# Design review: a minibinder for a CYTH domain-containing protein

Target, a CYTH domain-containing protein from Coccinellidae (possibly one domain of it): MRNVEIKALIRNPHEVNRKLNELGLGPPTLINQHDEFYNIPHGRLKLRSFEDNSGELIYYERSDSEGPKLSSFNKASLCAESREDMSKVLKRALGLYGEVKKSRHLYILGQTRIHIDFVEGLGNYLELEVVLEQDQSVEEGEKVANSVISQLNIDRNDFVATAYVDLLAKKSKFVE

Starting binder, 67 residues: QETEEEIRARLRDLADEIDDFPAGSPDARYKYQYYAFELRSVADNGKVDSSRAYRLIRKYQRKLRQQ

Backbone model:
Amino acid sequence: MRNVEIKALIRNPHEVNRKLNELGLGPPTLINQHDEFYNIPHGRLKLRSFEDNSGELIYYERSDSEGPKLSSFNKASLCAESREDMSKVLKRALGLYGEVKKSRHLYILGQTRIHIDFVEGLGNYLELEVVLEQDQSVEEGEKVANSVISQLNIDRNDFVATAYVDLLAKKSKFVE
Amino acid sequence: QETEEEIRARLRDLADEIDDFPAGSPDARYKYQYYAFELRSVADNGKVDSSRAYRLIRKYQRKLRQQ
Repeated sequence: MRNVEIKALIRNPHEVNRKLNELGLGPPTLINQHDEFYNIPHGRLKLRSFEDNSGELIYYERSDSEGPKLSSFNKASLCAESREDMSKVLKRALGLYGEVKKSRHLYILGQTRIHIDFVEGLGNYLELEVVLEQDQSVEEGEKVANSVISQLNIDRNDFVATAYVDLLAKKSKFVE
Repeated sequence: QETEEEIRARLRDLADEIDDFPAGSPDARYKYQYYAFELRSVADNGKVDSSRAYRLIRKYQRKLRQQ
């Protein structure tokens, strides 16, 4: 699966909500996520916890470029008890690199997943994922993404390439 | 009990109240913006689930009183 992804800072969530309402999208899916990131020598390892305490253990390679999300990752689903135990094991074995807590509103617009995130310690962010069809080019996906950005009135100067956990790490370094 | 339209009005009125609530820091401003966004998303985007709407209204009214 290939996605074209864009992340941007939201300066006025009320205006974005009005634009989303004008698009006539159905009710959003509300998702709360708590991601724990661990120290590993290569790639990224995170344990994602949901509101029902279930989770996912995810390994993936970190990309230094903006653009399509890497398709090569490994994921294991965990029930609440296993997720809790996994967190304890990984914290003791590897140590915690950082955490991200976010509230997410998910909207579907055709092939585009629109995420409106409140990220604790950072603020409000937009994330778009344009799910490419098998025969669709990246360039076609970029046009779709840019059209959605325009419809939501998001300033391109607010685009963000950096992962939330790294933004939080940088912020903590400067505040100390 | 309240109609769907009455519940929508309460959600929107509370969101407007939160927009006018003074924020003492940037972090508080982002948090209040999120509260208002959540209330409006429930009110404006689809059928209103009354159980969820009442829970949100009580939650955010309590949070404002504790400020």

The site combined a helical edge of the target (Pro13, His14, Asn17, Leu20) with an adjoining patch of strands (Ser103, His105, Ile116, Phe118, Gly123). The binder met it mainly through helix 2, whose Tyr30 and Tyr34 lay on the strands while Phe37 spanned both surfaces. Further out, binder Asn45 touched target Pro28, and binder Arg52 touched target Leu30.

All structures and binding effects described here were computed, and none was measured. Each step made one or two replacements in the template, the best design up to that point, and was compared with it.

## The middle of helix 2

The first step combined Y30F with F37D and gave a predicted loss, so the starting design remained the template. The variant could not be placed reliably on the target. Binder Tyr30 had rested on target Gly123, and binder Phe37 on Pro13, Asn17, Leu20, His105 and Ile116. A charged aspartate in that largely nonpolar pocket was probably more disruptive than removing a tyrosine hydroxyl, although the two were not tested separately.

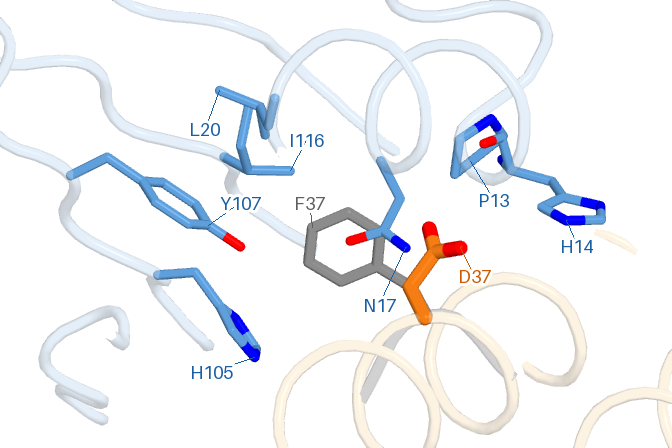
F37D near target Pro13, Leu20, His105 and Ile116, with the variant laid onto the earlier pose (old side chain gray, new one orange, target residues blue). Only one of the repeated predictions is pictured each time, with dashes for its possible hydrogen bonds; the text follows the consensus of the predictions, so the two can differ.

With F37M and N45K, predicted affinity was lower, and the pair was dropped. Again the binding position was uncertain. Methionine preserved hydrophobicity at binder position 37 but lacked the flat, rigid ring, while lysine put a charge where Asn45 had met target Pro28. Either could have been responsible.

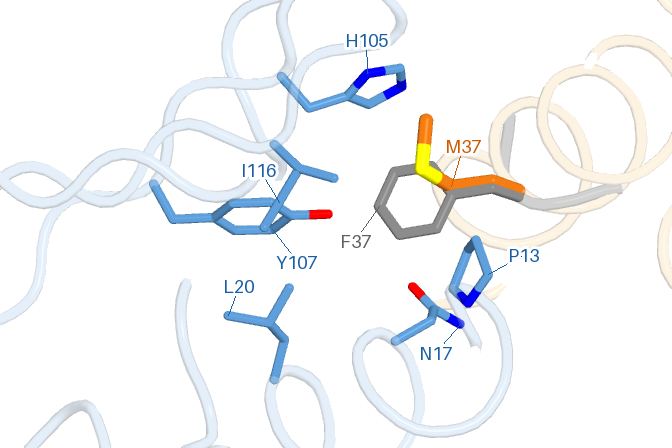
F37M near target Asn17, Leu20, His105 and Ile116, with the variant laid onto the earlier pose.

## The edge near target Phe118 and Asn124

K31V left predicted affinity about the same and was not adopted. Binder Lys31 had only grazed target Phe118, and the shorter valine made no lasting contact, so there was apparently little to lose. A salt bridge appeared between binder Asp27 and target Lys171 without a net benefit.

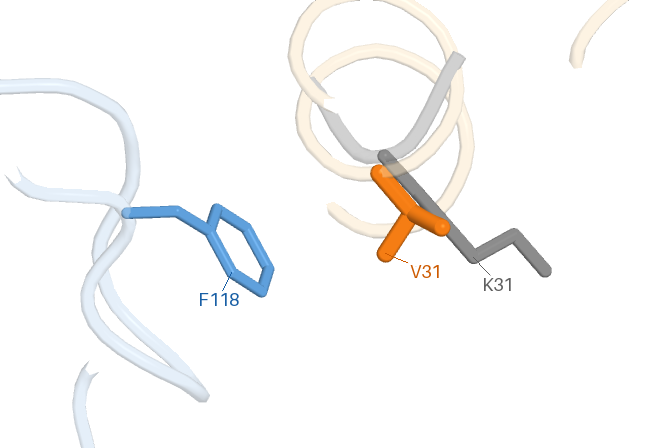
K31V beside target Phe118.

Y30A together with S41A produced a predicted gain and became the template. Where binder Tyr30 had leaned on target Gly123, Ala30 formed a backbone hydrogen bond to Asn124, and the Asp27 salt bridge to target Lys171 appeared here too. Binder Ala41, like the serine before it, only brushed target Asn17, Pro28, His105 and Tyr107. Removing the ring may have let the helix settle closer, and alanine generally favors helices, but the gain belonged to the pair.

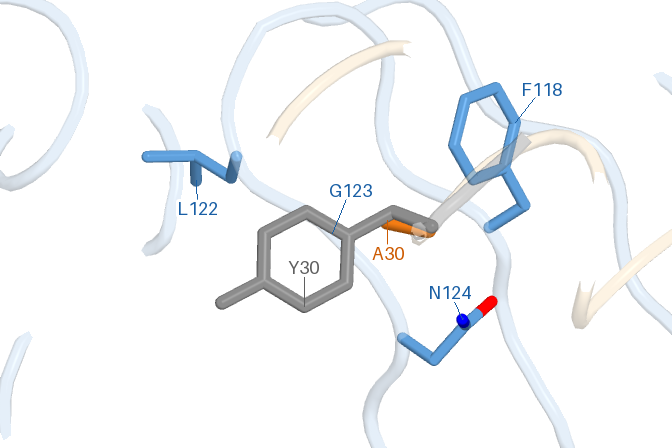
Y30A among target Phe118, Gly123 and Asn124.

A30V caused a large predicted loss, and alanine stayed. In place of a complex with a backbone hydrogen bond to target Asn124, there was no dependable binding arrangement. Size alone seemed an incomplete explanation, since the starting design had accommodated tyrosine. Valine branches right beside the backbone, which may have crowded this close approach or weakened the helix.

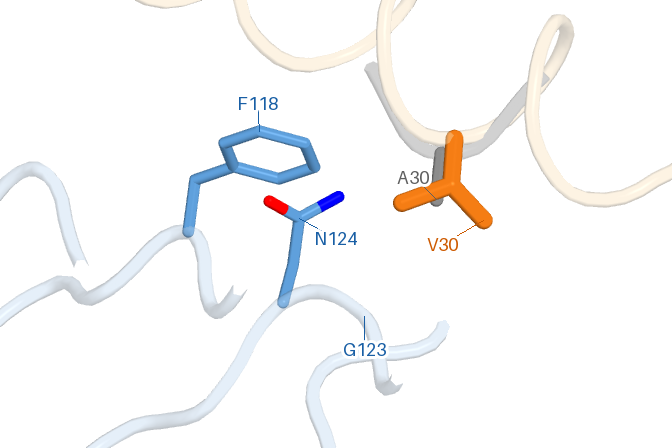
A30V facing target Phe118, Gly123 and Asn124.

Predicted affinity was higher with A23V and K31R, and both were carried forward. Binder position 23, in a loop, had no persistent target contact with either side chain. Binder Arg31 lay against target Phe118, as Lys31 had in this template, and binder Tyr34 lost its contact with target Asp117. Arginine's flat guanidinium group can suit an aromatic neighbor, but the contacts did not explain the gain.

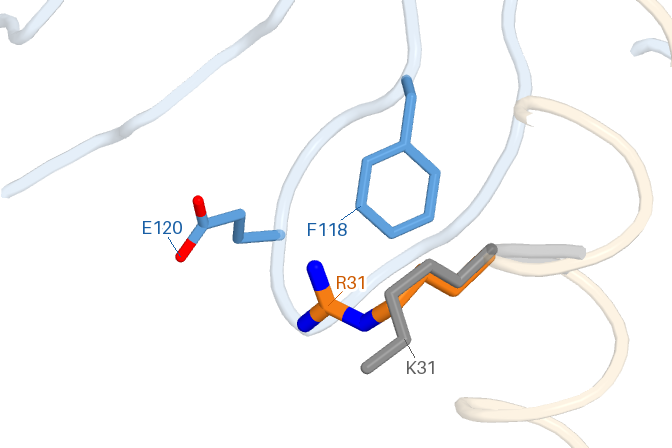
K31R near target Phe118 and Glu120.

## Around target Asn17 and His105

The next step, A41F, brought a large predicted loss and was discarded. Binder Ala41 had made only glancing contacts, whereas phenylalanine pressed against target Leu20, Asn21, Pro28 and Tyr107. Binder Ala30 and Tyr34 also picked up contacts. However, binder Phe37 came away from target His105 and Tyr107, and binder Asp44 lost its hydrogen bond to target Asn17. The added ring probably shifted the helix at the expense of more useful interactions.

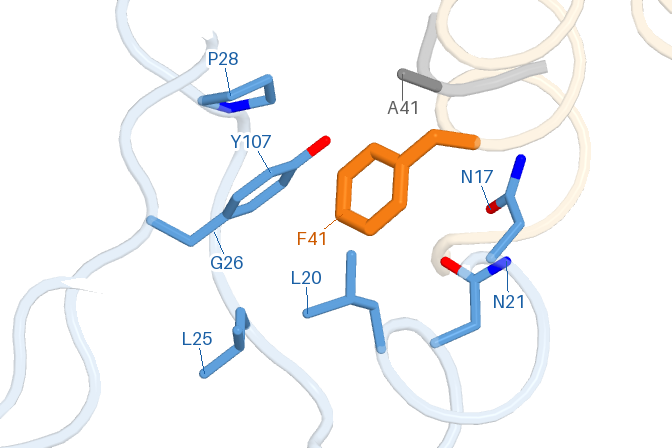
A41F among target Leu20, Asn21, Pro28 and Tyr107.

For E38V the result was a large predicted loss, leaving the template unchanged. Binder Val38 still sat against target His105, as Glu38 had, while binder Asn45 switched its hydrogen bond from target Asn17 to Asn21. These modest changes did not account for the size of the loss. One possibility was that the histidine preferred a polar neighbor.

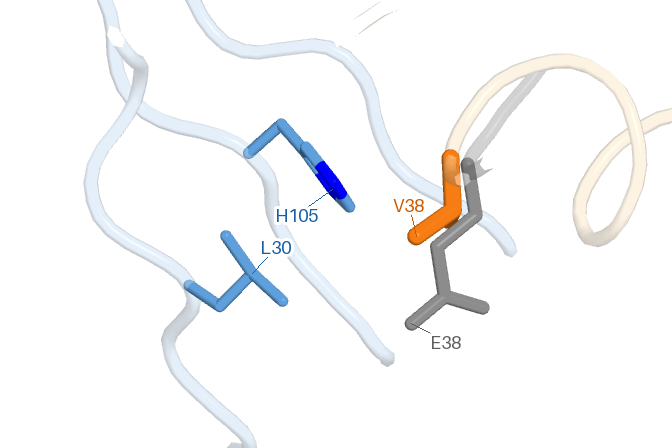
E38V beside target Leu30 and His105.

E38T with R52V was roughly neutral for predicted affinity and was not kept. Binder Thr38 retained the packing on target His105, added a hydrogen bond to it, and reached target Leu30, from which the shortened Val52 had largely withdrawn. Binder Tyr34 gained hydrogen bonds to the target backbone at Arg104, His105 and Ile116. Against that, binder Phe37 lost target Leu20 and Tyr107, and Asn45 lost its bond to target Asn17. Threonine has nearly valine's shape, so its hydroxyl plausibly mattered, though R52V clouded the comparison.

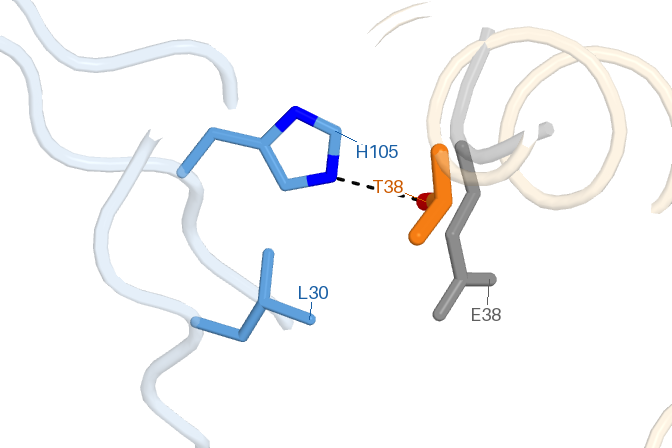
E38T beside target Leu30 and His105.

Pairing A41I with D44K made little predicted difference, and the template stood. Binder Ile41 packed against target Pro28 and His105 more fully than alanine had. At binder position 44, aspartate's hydrogen bond to target Asn17 gave way to lysine resting on Asn21. Binder Gln33 gained a bond to the backbone of target Arg11, but Tyr34 lost one to His105, and Phe37 left Leu20 and Tyr107. The exchanges appeared to cancel.

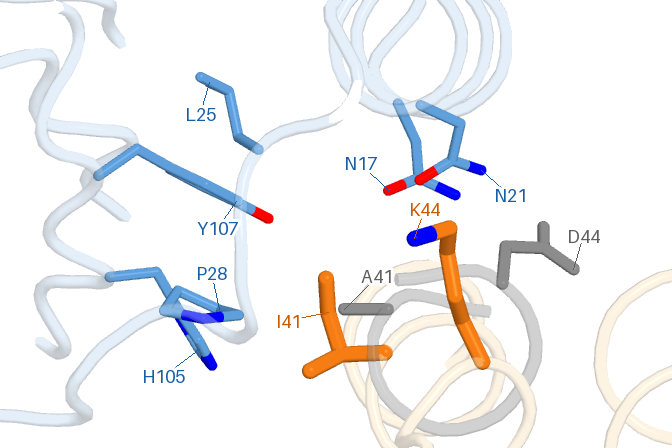
A41I and D44K near target Asn17, Asn21, Pro28 and His105.

S51A had no appreciable predicted effect and was set aside. Binder position 51, in helix 3, made no sustained target contact as serine or alanine. The hydrogen bond from binder Asn45 to target Asn17 disappeared, suggesting that it contributed little.

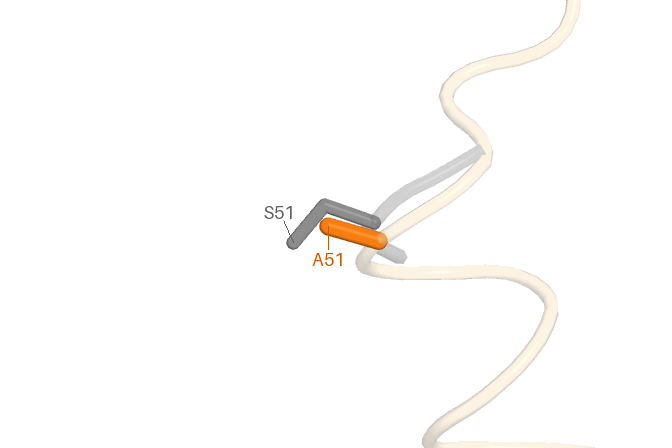
S51A, with no target residue close enough to be drawn.

Predicted affinity held about level with A41T, so Ala41 remained. Unlike alanine, threonine hydrogen-bonded to target Asn17 and packed on Pro28 and His105. Binder Asp44 and Asn45 both lost their bonds to Asn17, with Asn45 gaining a contact on target Pro27. The new hydroxyl seemed merely to take over as Asn17's partner.

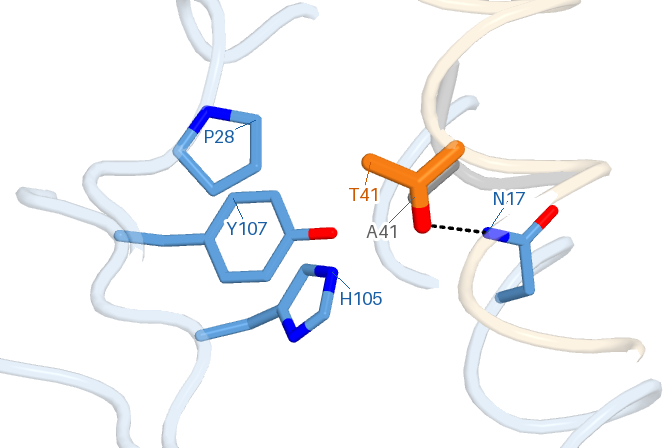
A41T among target Asn17, Pro28, His105 and Tyr107.

## The strand surface from target Ser103 to Phe118

R31L yielded neither a clear predicted gain nor a loss, and arginine was retained. Binder Leu31 covered target Phe118 as Arg31 had. Binder Tyr34 added packing on target Ile116, Asp117 and Asn124, while Asn45 lost its bond to target Asn17. A positive charge therefore appeared unnecessary at position 31.

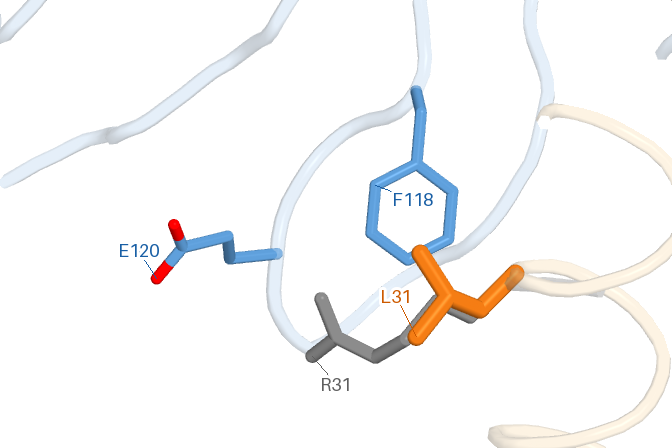
R31L near target Phe118 and Glu120.

Y34W gave a predicted gain and became the template. Binder Tyr34 had packed on target Ser103, His105 and Phe118, with hydrogen bonds to His105 and the Ser103 backbone. Tryptophan gave up those bonds but kept the packing and extended it to Ile116 and Asp117. Its broader ring probably covered the strands well enough to outweigh both the missing bonds and a lost contact between binder Phe37 and target Tyr107.

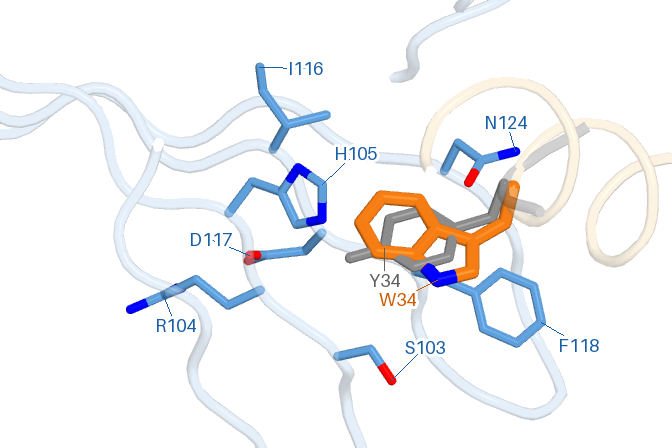
Y34W over target Ser103, His105, Ile116, Asp117 and Phe118.

With W34F and R40F, predicted affinity was much lower, and neither was kept. No trustworthy placement on the target emerged. Phenylalanine offered less surface than binder Trp34 and lacked the polar group of either tryptophan or tyrosine. R40F also removed the flexible, charged side chain that had lain against target His14. The loss could not be assigned to either replacement alone.

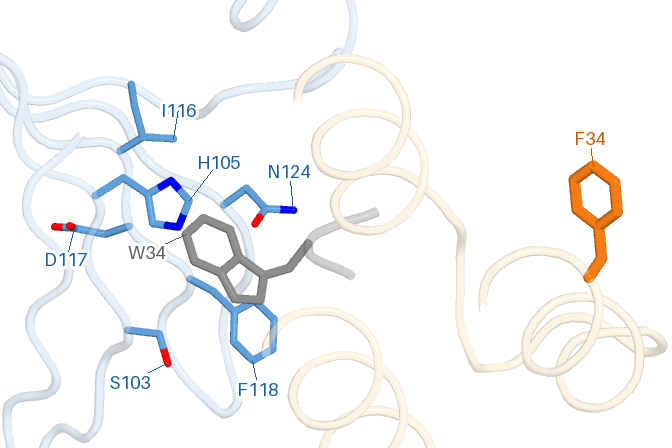
W34F near target Ser103, His105, Ile116 and Phe118, with the variant laid onto the earlier pose.

## The resulting interface

The best design carried A23V, Y30A, K31R, Y34W and S41A. It showed a large predicted gain over the start, with a confidently modelled interface.

Final sequence: QETEEEIRARLRDLADEIDDFPVGSPDARARYQWYAFELRAVADNGKVDSSRAYRLIRKYQRKLRQQ

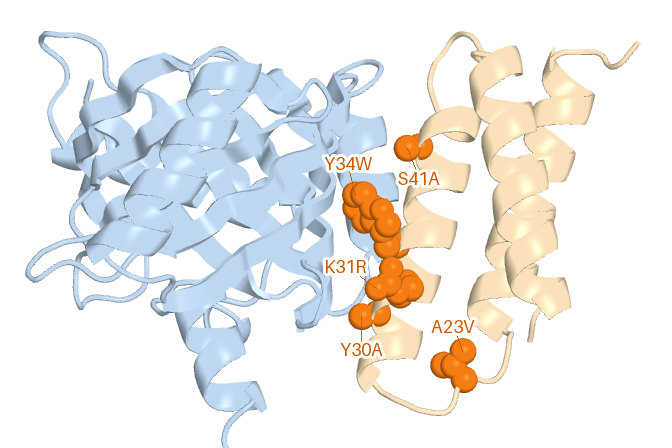
The final complex, with the target in pale blue, the binder in pale orange and side chains that differ from the start as orange spheres.

The predictions favored a binder helix anchored by aromatic side chains: Trp34 across the target's strands, and Phe37 between target Pro13, Asn17, Leu20, His105 and Ile116. Replacements of Phe37 lost ground, although they were tried only in pairs. Alanine suited binder position 30 beside target Asn124, and also position 41, where threonine or isoleucine was tolerated without benefit. Position 38 seemed to need a polar side chain beside target His105, while position 31 accepted arginine or leucine against Phe118.

Around that core, the modelled interface paired binder Asp27 with target Lys171, Gln33 with Pro13, Arg40 with His14, Asp44 with Asn17, Asn45 with Pro27 and Arg52 with Leu30. The predictions argued most clearly against valine at binder positions 30 and 38 and phenylalanine at 41, and they did not reward added contacts that came at the cost of Phe37's packing on target His105.